The site considered here, on a DUF4440 domain-containing protein from Chloroflexota, poses a mixed chemical problem. Its helices put methionines and branched aliphatic side chains beside polar glutamines, a glycine-rich loop offers little except backbone, and its strands carry both hydrophobic and charged groups. A binder has to cover the greasy parts without stranding polar atoms away from water. Ours is an antibody Fv, followed through a ranked series of variants. Every structure and outcome here comes from computation, and none was measured.

Target sequence: MSADPNIDEIVHRHGKAIVSMDIGQIMTDLMPEAMTKLQQAAGGGAAVQIHSYELLGHTRDGEDEVYDVKYIGPQSFTVRARWRRFGSEWKIADADIIARD

Starting Fv: VH: EVQLVQSGAEVKKPGASVKVSCKASGYIFRGFTIHWVRQAPGQGLEWIGYIFLANLGTTYARKFQGRVTMTADTSTSTVYMELSSLRSEDTAVYYCARGGFLAPGVLEYWGQGTLVTVSS VL: DVQVTQSPSSLSASVGDRVTITCRSSQSVTDELGYIYLSWYLHKPGKAPQLLIYEGSLRYSGVPDRFSGSGSGTDFTLTISSLQPEDFATYYCQQGLYYPFTFGQGTKVEIK

Backbone model:
Amino acid sequence: MSADPNIDEIVHRHGKAIVSMDIGQIMTDLMPEAMTKLQQAAGGGAAVQIHSYELLGHTRDGEDEVYDVKYIGPQSFTVRARWRRFGSEWKIADADIIARD
Amino acid sequence: EVQLVQSGAEVKKPGASVKVSCKASGYIFRGFTIHWVRQAPGQGLEWIGYIFLANLGTTYARKFQGRVTMTADTSTSTVYMELSSLRSEDTAVYYCARGGFLAPGVLEYWGQGTLVTVSS
Amino acid sequence: DVQVTQSPSSLSASVGDRVTITCRSSQSVTDELGYIYLSWYLHKPGKAPQLLIYEGSLRYSGVPDRFSGSGSGTDFTLTISSLQPEDFATYYCQQGLYYPFTFGQGTKVEIK
């Protein structure tokens, strides 16, 4: 039996998974539609080595939890991720790249 | 170690079809795109299309639409490209390549290539 | 389709020479946020292509420092600062912003 982690813990788990390239965890956290949208938007960043991440902001929008996360690497970028609860799990239902450095 | 291993060389007659396989290992298969790129003798590289393994969606170059089909068997981590109505100008080495994470436009790892020869 | 044109089509150079290859796309391959969708590959006969440069200027893991990329928009350059014997190959640029993805026609580098 497992307890549901709070959303902040899940967002940090996802950020760590991105940094460590834990593709299994990343894919578990993403709805297919969100993955497709990010992949189209990120087209050329294939070999980006992400060193770390930083939570920039969090807002609640109805039942959704929206986080802005900066991923830091050779070129940094910021993702606005919309987390939604599906049963006992939180998943990213939508995501946008909102900045690139 | 990421590896893409392709099926062996094929000889076909005009009008036939060919199905080339690309078996992936060393990474979580469904998180990436697999692309097909060919090189005809004495020619440059030509992109054919990709399959996105998270949803099995495909994108094909217009030149190949109607003749190419890309599929995957996630249980064996294998992608297939089938090219139909073959012509002599389809003679080429066919490569599979994995797109980068969140970056399908960058072809990070490549298979060894499969020579397809179309001759009467 | 976005056309990608390389120059020169071939060249001969000596070991130690600086080599420059240019790539021009018919449309900008830099997006509104400044991300560059231009990659460079090395291809030797009988071998798979190898990624050298992505995002216009970033060296892929394991690529020697003598390889560098620059440019933005429609105009890009691959530079080999000191040509080595193992660098004879055909080099391709490739845009990855617009479908279909397209490659330049290639630049064959021969070492004298």

Numbering runs sequentially along each chain, rather than by an antibody convention, and binder residues are marked heavy or light.

## Heavy F52L/L102T

The first variant trims heavy Phe52 in CDR-H2 to leucine and makes heavy Leu102 in CDR-H3 a threonine. The starting Fv cannot be placed reliably on the target, so neither residue has known partners. The pair is predicted to impair binding and is dropped. Lost hydrophobic surface could be responsible, but the variant's placement is also uncertain.

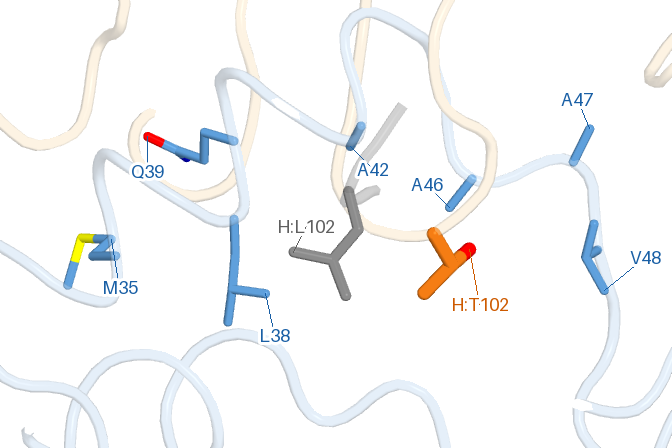
Heavy L102T near target Met35, Leu38 and Gln39, with the old side chain gray, the new one orange and target residues blue. Here and below, any dashes link polar atoms that lie close in one sampled model; the description keeps to bonds found in a majority of the models.

## Heavy L102I/A103G

In CDR-H3, heavy Leu102 becomes the beta-branched isoleucine and heavy Ala103 loses its methyl group; their original contacts are unresolved. Against the start, this is predicted to impair binding. Glycine may loosen the loop, though there is no dependable complex to check that against.

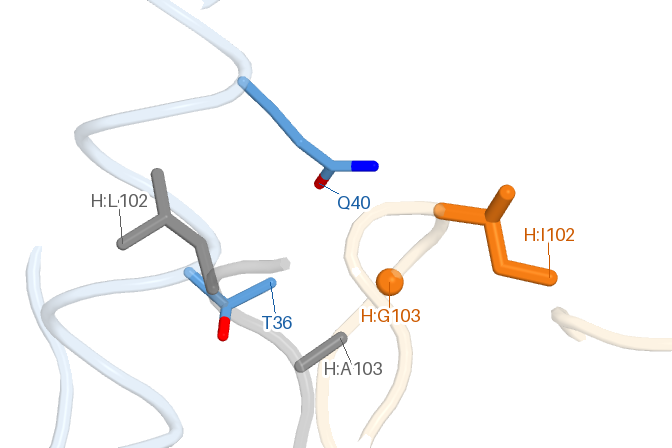
Heavy L102I/A103G beside target Thr36 and Gln40, with the old binder superposed on the new pose.

## Heavy G31R

Heavy Gly31 in CDR-H1, with no assignable partner, takes on a long, positively charged side chain. The prediction is impaired binding, so we keep the start. The Fv still has no settled position, leaving the cause open.

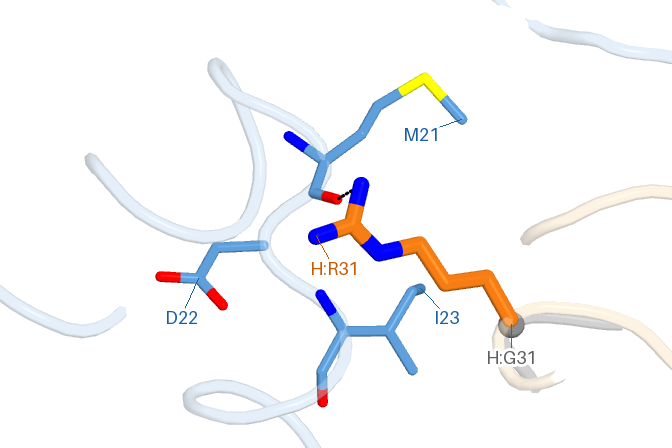
Heavy G31R near target Met21, Asp22 and Ile23, with the old binder superposed on the new pose.

## Heavy T33L

Also in CDR-H1, the small, polar heavy Thr33 gives way to leucine. We cannot say what the threonine touches in the start. Leucine is predicted to impair binding and is set aside. Either its bulk or the missing hydroxyl might matter, but no trustworthy contacts distinguish the two.

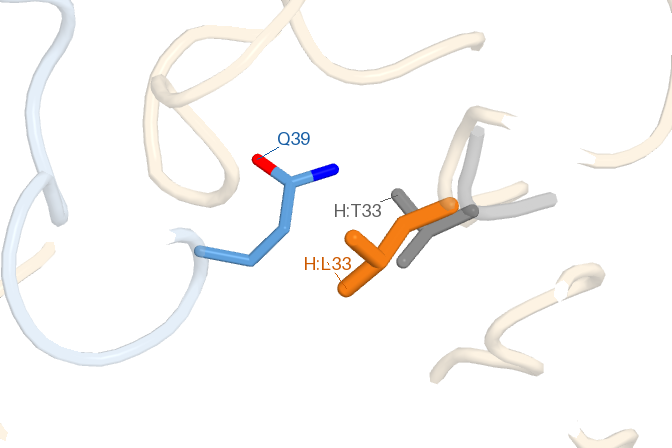
Heavy T33L beside target Gln39.

## Heavy R30T/A103S

This variant removes the charge of heavy Arg30 in CDR-H1 and adds a hydroxyl at heavy Ala103, both without defined contacts. Together they are predicted to impair binding. The complex remains too uncertain to blame either, and the start stands.

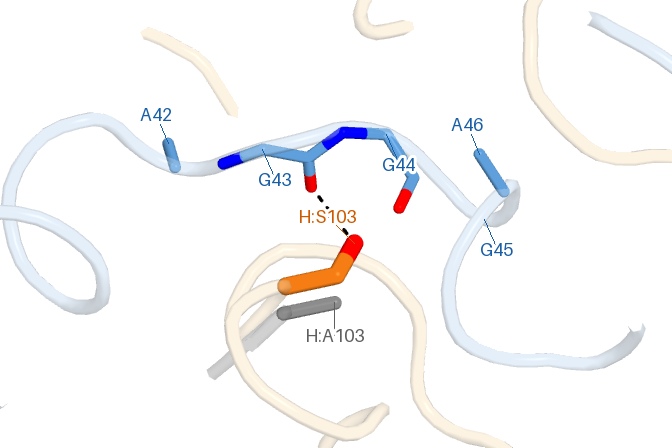
Heavy A103S alongside the target stretch from Ala42 to Ala46.

## Heavy N55D/A103S

The same serine now accompanies an aspartate in place of heavy Asn55 in CDR-H2, whose partners are likewise unknown. Predicted binding is essentially unchanged from the start, and neither substitution is kept. With the pose still undetermined, we cannot tell two neutral changes from two that cancel.

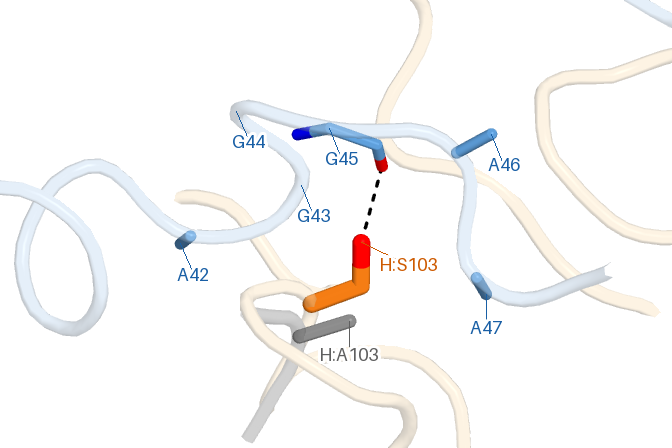
Heavy A103S with target residues Ala42 through Ala47.

## Heavy F101E and light Y35E

Glutamates replace two aromatics of uncertain placement, heavy Phe101 in CDR-H3 and light Tyr35 in CDR-L1. The exchange is predicted to impair binding, so the start remains the best design so far. Carboxylates are costly to bury, which is a plausible reason, but no reliable contacts support it.

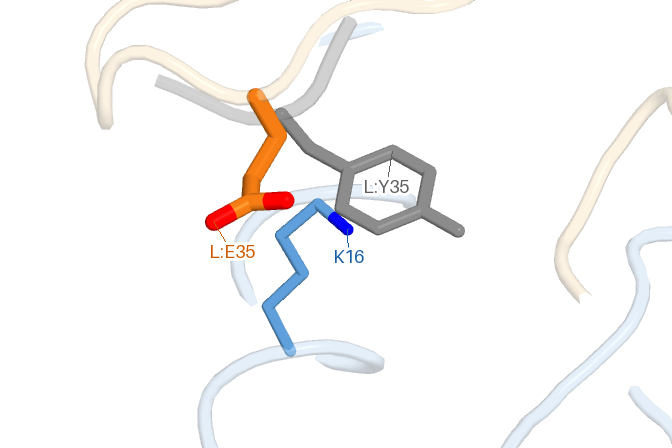
Light Y35E near target Lys16, with the old binder superposed on the new pose.

## Heavy G100N and light Y35F

Heavy Gly100 in CDR-H3 becomes asparagine, while light Tyr35 loses its hydroxyl. Neither has established contacts in the start. This combination is predicted to improve binding greatly and becomes the best design so far.

Now we have an interface to read. Light Phe35 lies against target Ala46, Phe77, Ile97 and Arg100, whereas heavy Asn100 only grazes target Met21 and Ala47. A plain phenyl ring may suit that largely nonpolar patch better than a phenol, and replacing glycine may steady CDR-H3. Since the substitutions arrive together, neither can take the credit alone.

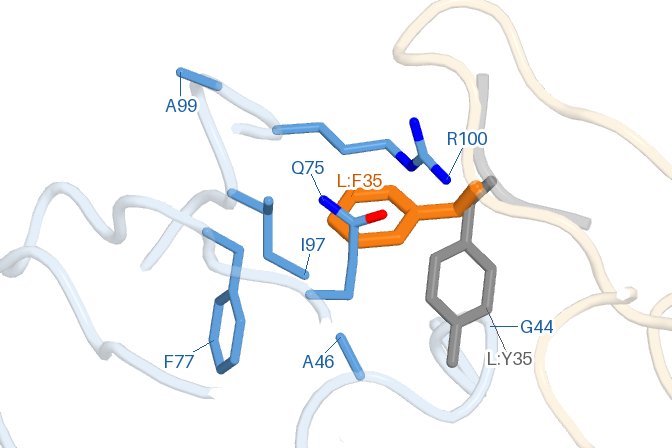
Light Y35F among target Ala46, Phe77, Ile97 and Arg100.

## Heavy P104R

Heavy Pro104 in CDR-H3, resting against target Ala42, is changed to arginine. The substitution is predicted to improve binding and is carried forward. The arginine hydrogen-bonds to the backbone of target Gln40, and its own backbone pairs with that of target Gly44, although heavy Leu102 loses touch with target Ala47. Proline has no donor in either its main chain or its side chain, so arginine probably does more for this backbone-rich surface.

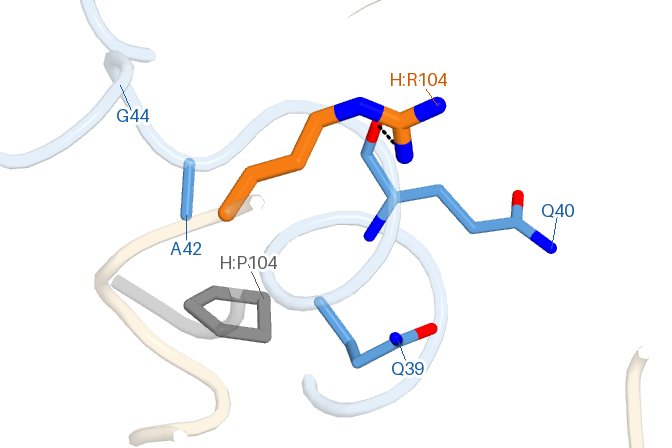
Heavy P104R with target Gln39, Gln40, Ala42 and Gly44.

## Light Y37N/E55W

Light Tyr37 in CDR-L1 covers target Gly43 and Gly44 and hydrogen-bonds to the latter's backbone. Light Glu55 in CDR-L2 bonds to the backbone of target Gly45 and forms a salt bridge with target Arg100. Changing them to asparagine and tryptophan is predicted to impair binding severely, and both changes are discarded. The Fv no longer finds a credible position. Losing the ring, losing the charge or accommodating the indole could each contribute.

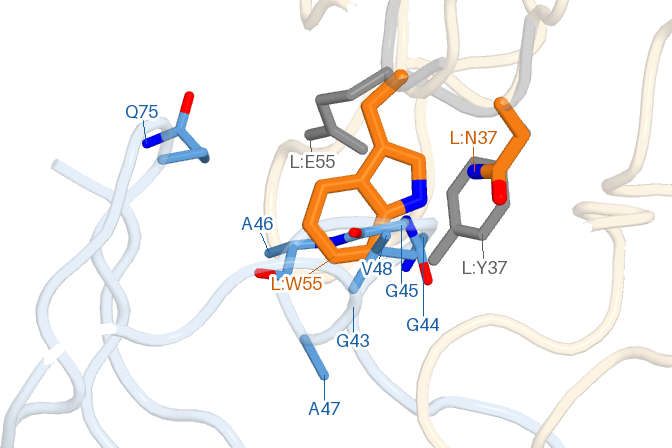
Light Y37N/E55W near target Gly43 through Val48 and Gln75, with the variant superposed on the earlier design's pose.

## Heavy V106I

Heavy Val106 in CDR-H3, which contacts target Val48, grows by one carbon to isoleucine. Predicted binding stays about level, so valine remains. Isoleucine reaches target Gly45 as well as Val48, but heavy Ala103 leaves target Gly45 and light Leu58 leaves target Gln75. The gain and losses may simply balance.

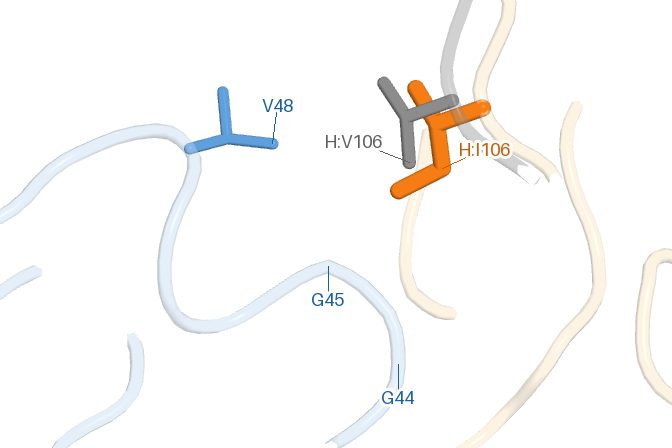
Heavy V106I beside target Gly44, Gly45 and Val48.

## Heavy L102F and light G34A

Phenylalanine replaces heavy Leu102, which touches target Leu38, and alanine replaces light Gly34 in CDR-L1, whose backbone hydrogen-bonds to target Arg100. The variant is predicted to impair binding and goes no further. Alanine preserves the backbone bond, while the new ring meets target Ile26 instead of Leu38. Elsewhere, heavy Tyr50 loses its hydrogen bond to target Gln39, and heavy Phe101 its contact with target Leu30. The ring may be displacing its neighbours, though a cost from the alanine cannot be excluded.

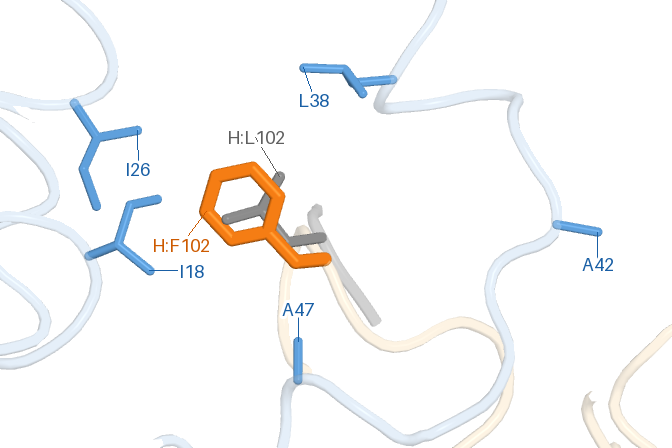
Heavy L102F among target Ile18, Ile26, Leu38, Ala42 and Ala47.

## Heavy A54Y

Heavy Ala54 in CDR-H2 just brushes target Met27 and Met35. Putting tyrosine there is predicted to improve binding, making this the best design so far. The ring settles against both methionines and target Pro32. Light Phe35 also picks up target Ala99, while heavy Phe101 gives up target Met27. Flexible methionines mould well to aromatic faces, so the likely benefit is coverage of a hydrophobic patch that alanine could scarcely reach.

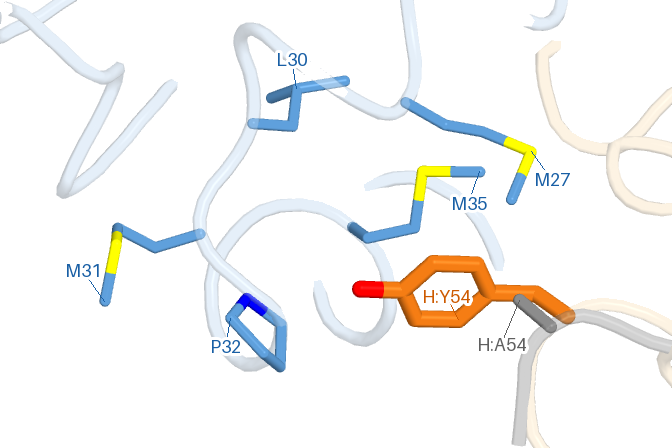
Heavy A54Y with target Met27, Pro32 and Met35.

## Heavy N100A/V106L

In CDR-H3, heavy Asn100, in marginal contact with target Met21 and Ala47, becomes alanine, and heavy Val106, against target Val48, becomes leucine. Together they are predicted to improve binding, and both are kept.

The new residues make only glancing contact, both with target Val48 and the leucine also with target Gly44 and Gly45. More happens nearby. Heavy Phe101 exchanges target Gln39 for Met21 and Ile23, heavy Tyr50 moves its hydrogen bond from target Gln39 to Gln40, and heavy Ala103 releases target Gly45. I suspect an indirect effect that gives heavy Phe101 more hydrophobic surroundings, but cannot assign it to either substitution.

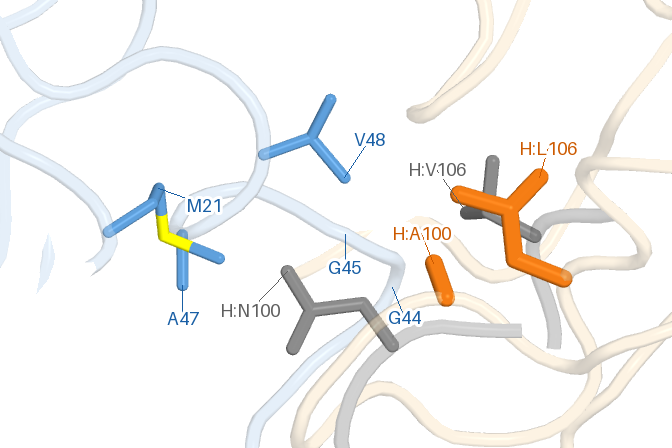
Heavy N100A/V106L near target Met21, Gly44, Gly45, Ala47 and Val48.

## Light F35S

Light Phe35, now nestled among target Gly43, Ala46, Phe77, Ile97 and Arg100, is cut down to serine. That is predicted to impair binding, so phenylalanine stays. Serine hydrogen-bonds to the backbone of target Gly44 but keeps only Arg100 among the old partners. Light Leu33 and light Glu55 gain contacts, while heavy Tyr50 loses its bond to target Gln40 and heavy Leu102 parts from target Met35 and Gln39. The new interactions apparently cannot repay the loss of a buried ring.

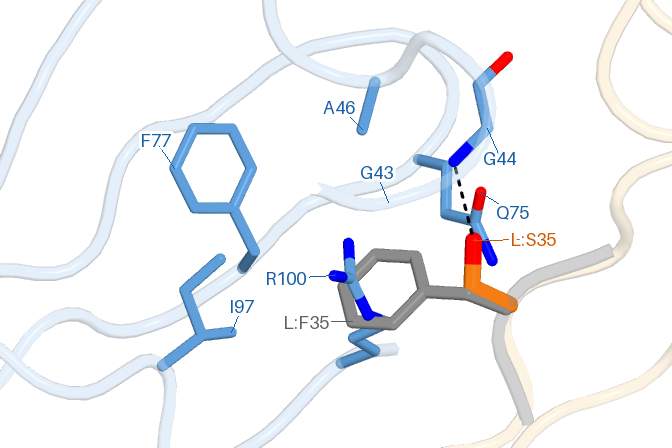
Light F35S with target Gly44, Ala46, Phe77, Ile97 and Arg100.

## Light L58W

Light Leu58 in CDR-L2 leans on target Pro74. Tryptophan in its place is predicted to impair binding and is not adopted. The indole keeps that contact and adds target Gln75, so the contacts do not explain the result.

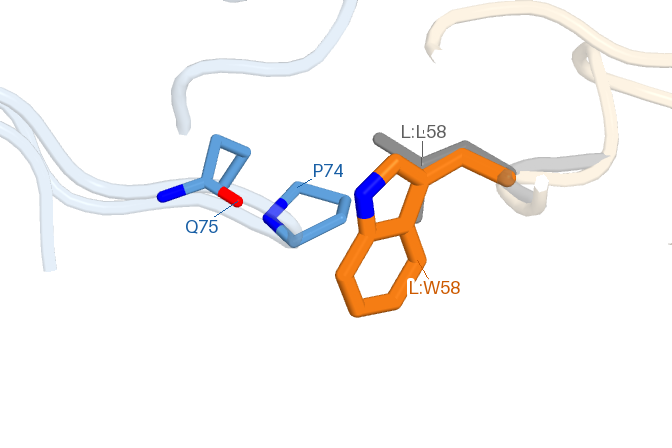
Light L58W beside target Pro74 and Gln75.

## Heavy T33Y

Heavy Thr33, which in the best design so far sits against target Gln39, becomes tyrosine. The change is predicted to impair binding, and threonine is retained. Tyrosine still touches that glutamine, but the hydrogen bond from heavy Tyr50 to target Gln40 disappears, as does the backbone bond between heavy Arg104 and target Gly43. Heavy Leu102 trades target Met35 for Ala47. Taken with the earlier leucine, this suggests little room for a larger side chain.

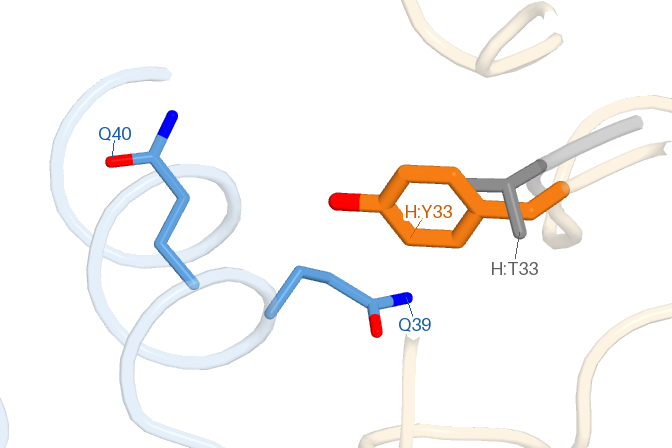
Heavy T33Y beside target Gln39 and Gln40.

## Light Y37F

Light Tyr37, lying across target Gly43 and Gly44, loses its hydroxyl. Binding is predicted to be much the same, and tyrosine stays. Phenylalanine covers the same glycines, although the backbone bond between heavy Arg104 and target Gly43 is lost. The ring seems to supply most of what this position contributes.

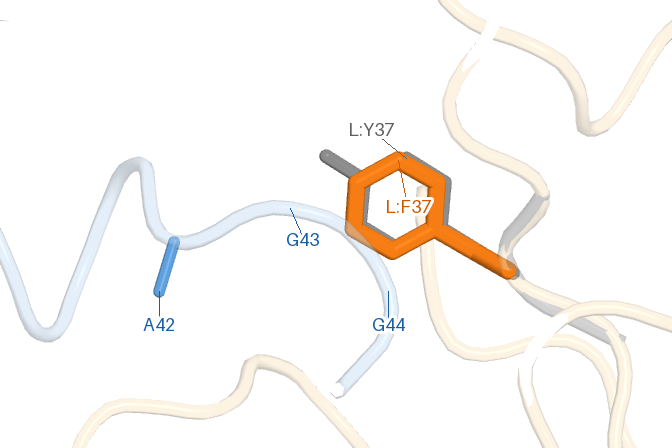
Light Y37F with target Ala42, Gly43 and Gly44.

## What the target favors

The best design overall carries heavy A54Y/G100A/P104R/V106L and light Y35F. Together these are predicted to improve binding greatly over the start, and the interface is modelled with confidence.

Final Fv: VH: EVQLVQSGAEVKKPGASVKVSCKASGYIFRGFTIHWVRQAPGQGLEWIGYIFLYNLGTTYARKFQGRVTMTADTSTSTVYMELSSLRSEDTAVYYCARGAFLARGLLEYWGQGTLVTVSS VL: DVQVTQSPSSLSASVGDRVTITCRSSQSVTDELGFIYLSWYLHKPGKAPQLLIYEGSLRYSGVPDRFSGSGSGTDFTLTISSLQPEDFATYYCQQGLYYPFTFGQGTKVEIK

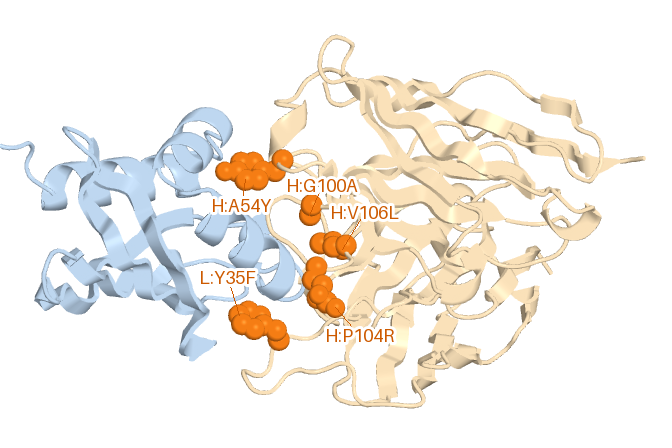
The whole final complex, with the target pale blue, the binder pale orange and side chains that differ from the start as orange spheres.

The predictions favor hydrophobic cover on two patches. On the target's helical side, heavy Phe52, Tyr54, Phe101 and Leu102 gather around target Met35, while heavy Ile28, Phe32 and Phe101 meet target Ile23. The clearest evidence here is for tyrosine over alanine at heavy 54. On the strand side, light 35 does best with a nonpolar ring against target Phe77 and Ile97.

At the target's glycine loop, the models favor a flat ring at light 37, either tyrosine or phenylalanine, and a residue able to hydrogen-bond to backbone at heavy 104, as arginine does. Polar partners complete the interface: light Glu55 pairs with target Arg100, heavy Tyr50 and light Tyr99 bond to target Gln40, and light Tyr54 bonds to target Gln49, though none was tested alone. Alanine at heavy 100 and leucine at heavy 106 are favored as a pair, perhaps for shaping CDR-H3.

The predictions argue against a bulky residue at heavy 33, tryptophan at light 58 and a small polar residue at light 35. Replacing light Tyr37 and Glu55 together with unlike side chains is especially costly. Heavy 102 is probably best left as leucine, with the caveat that every alternative came with a second substitution.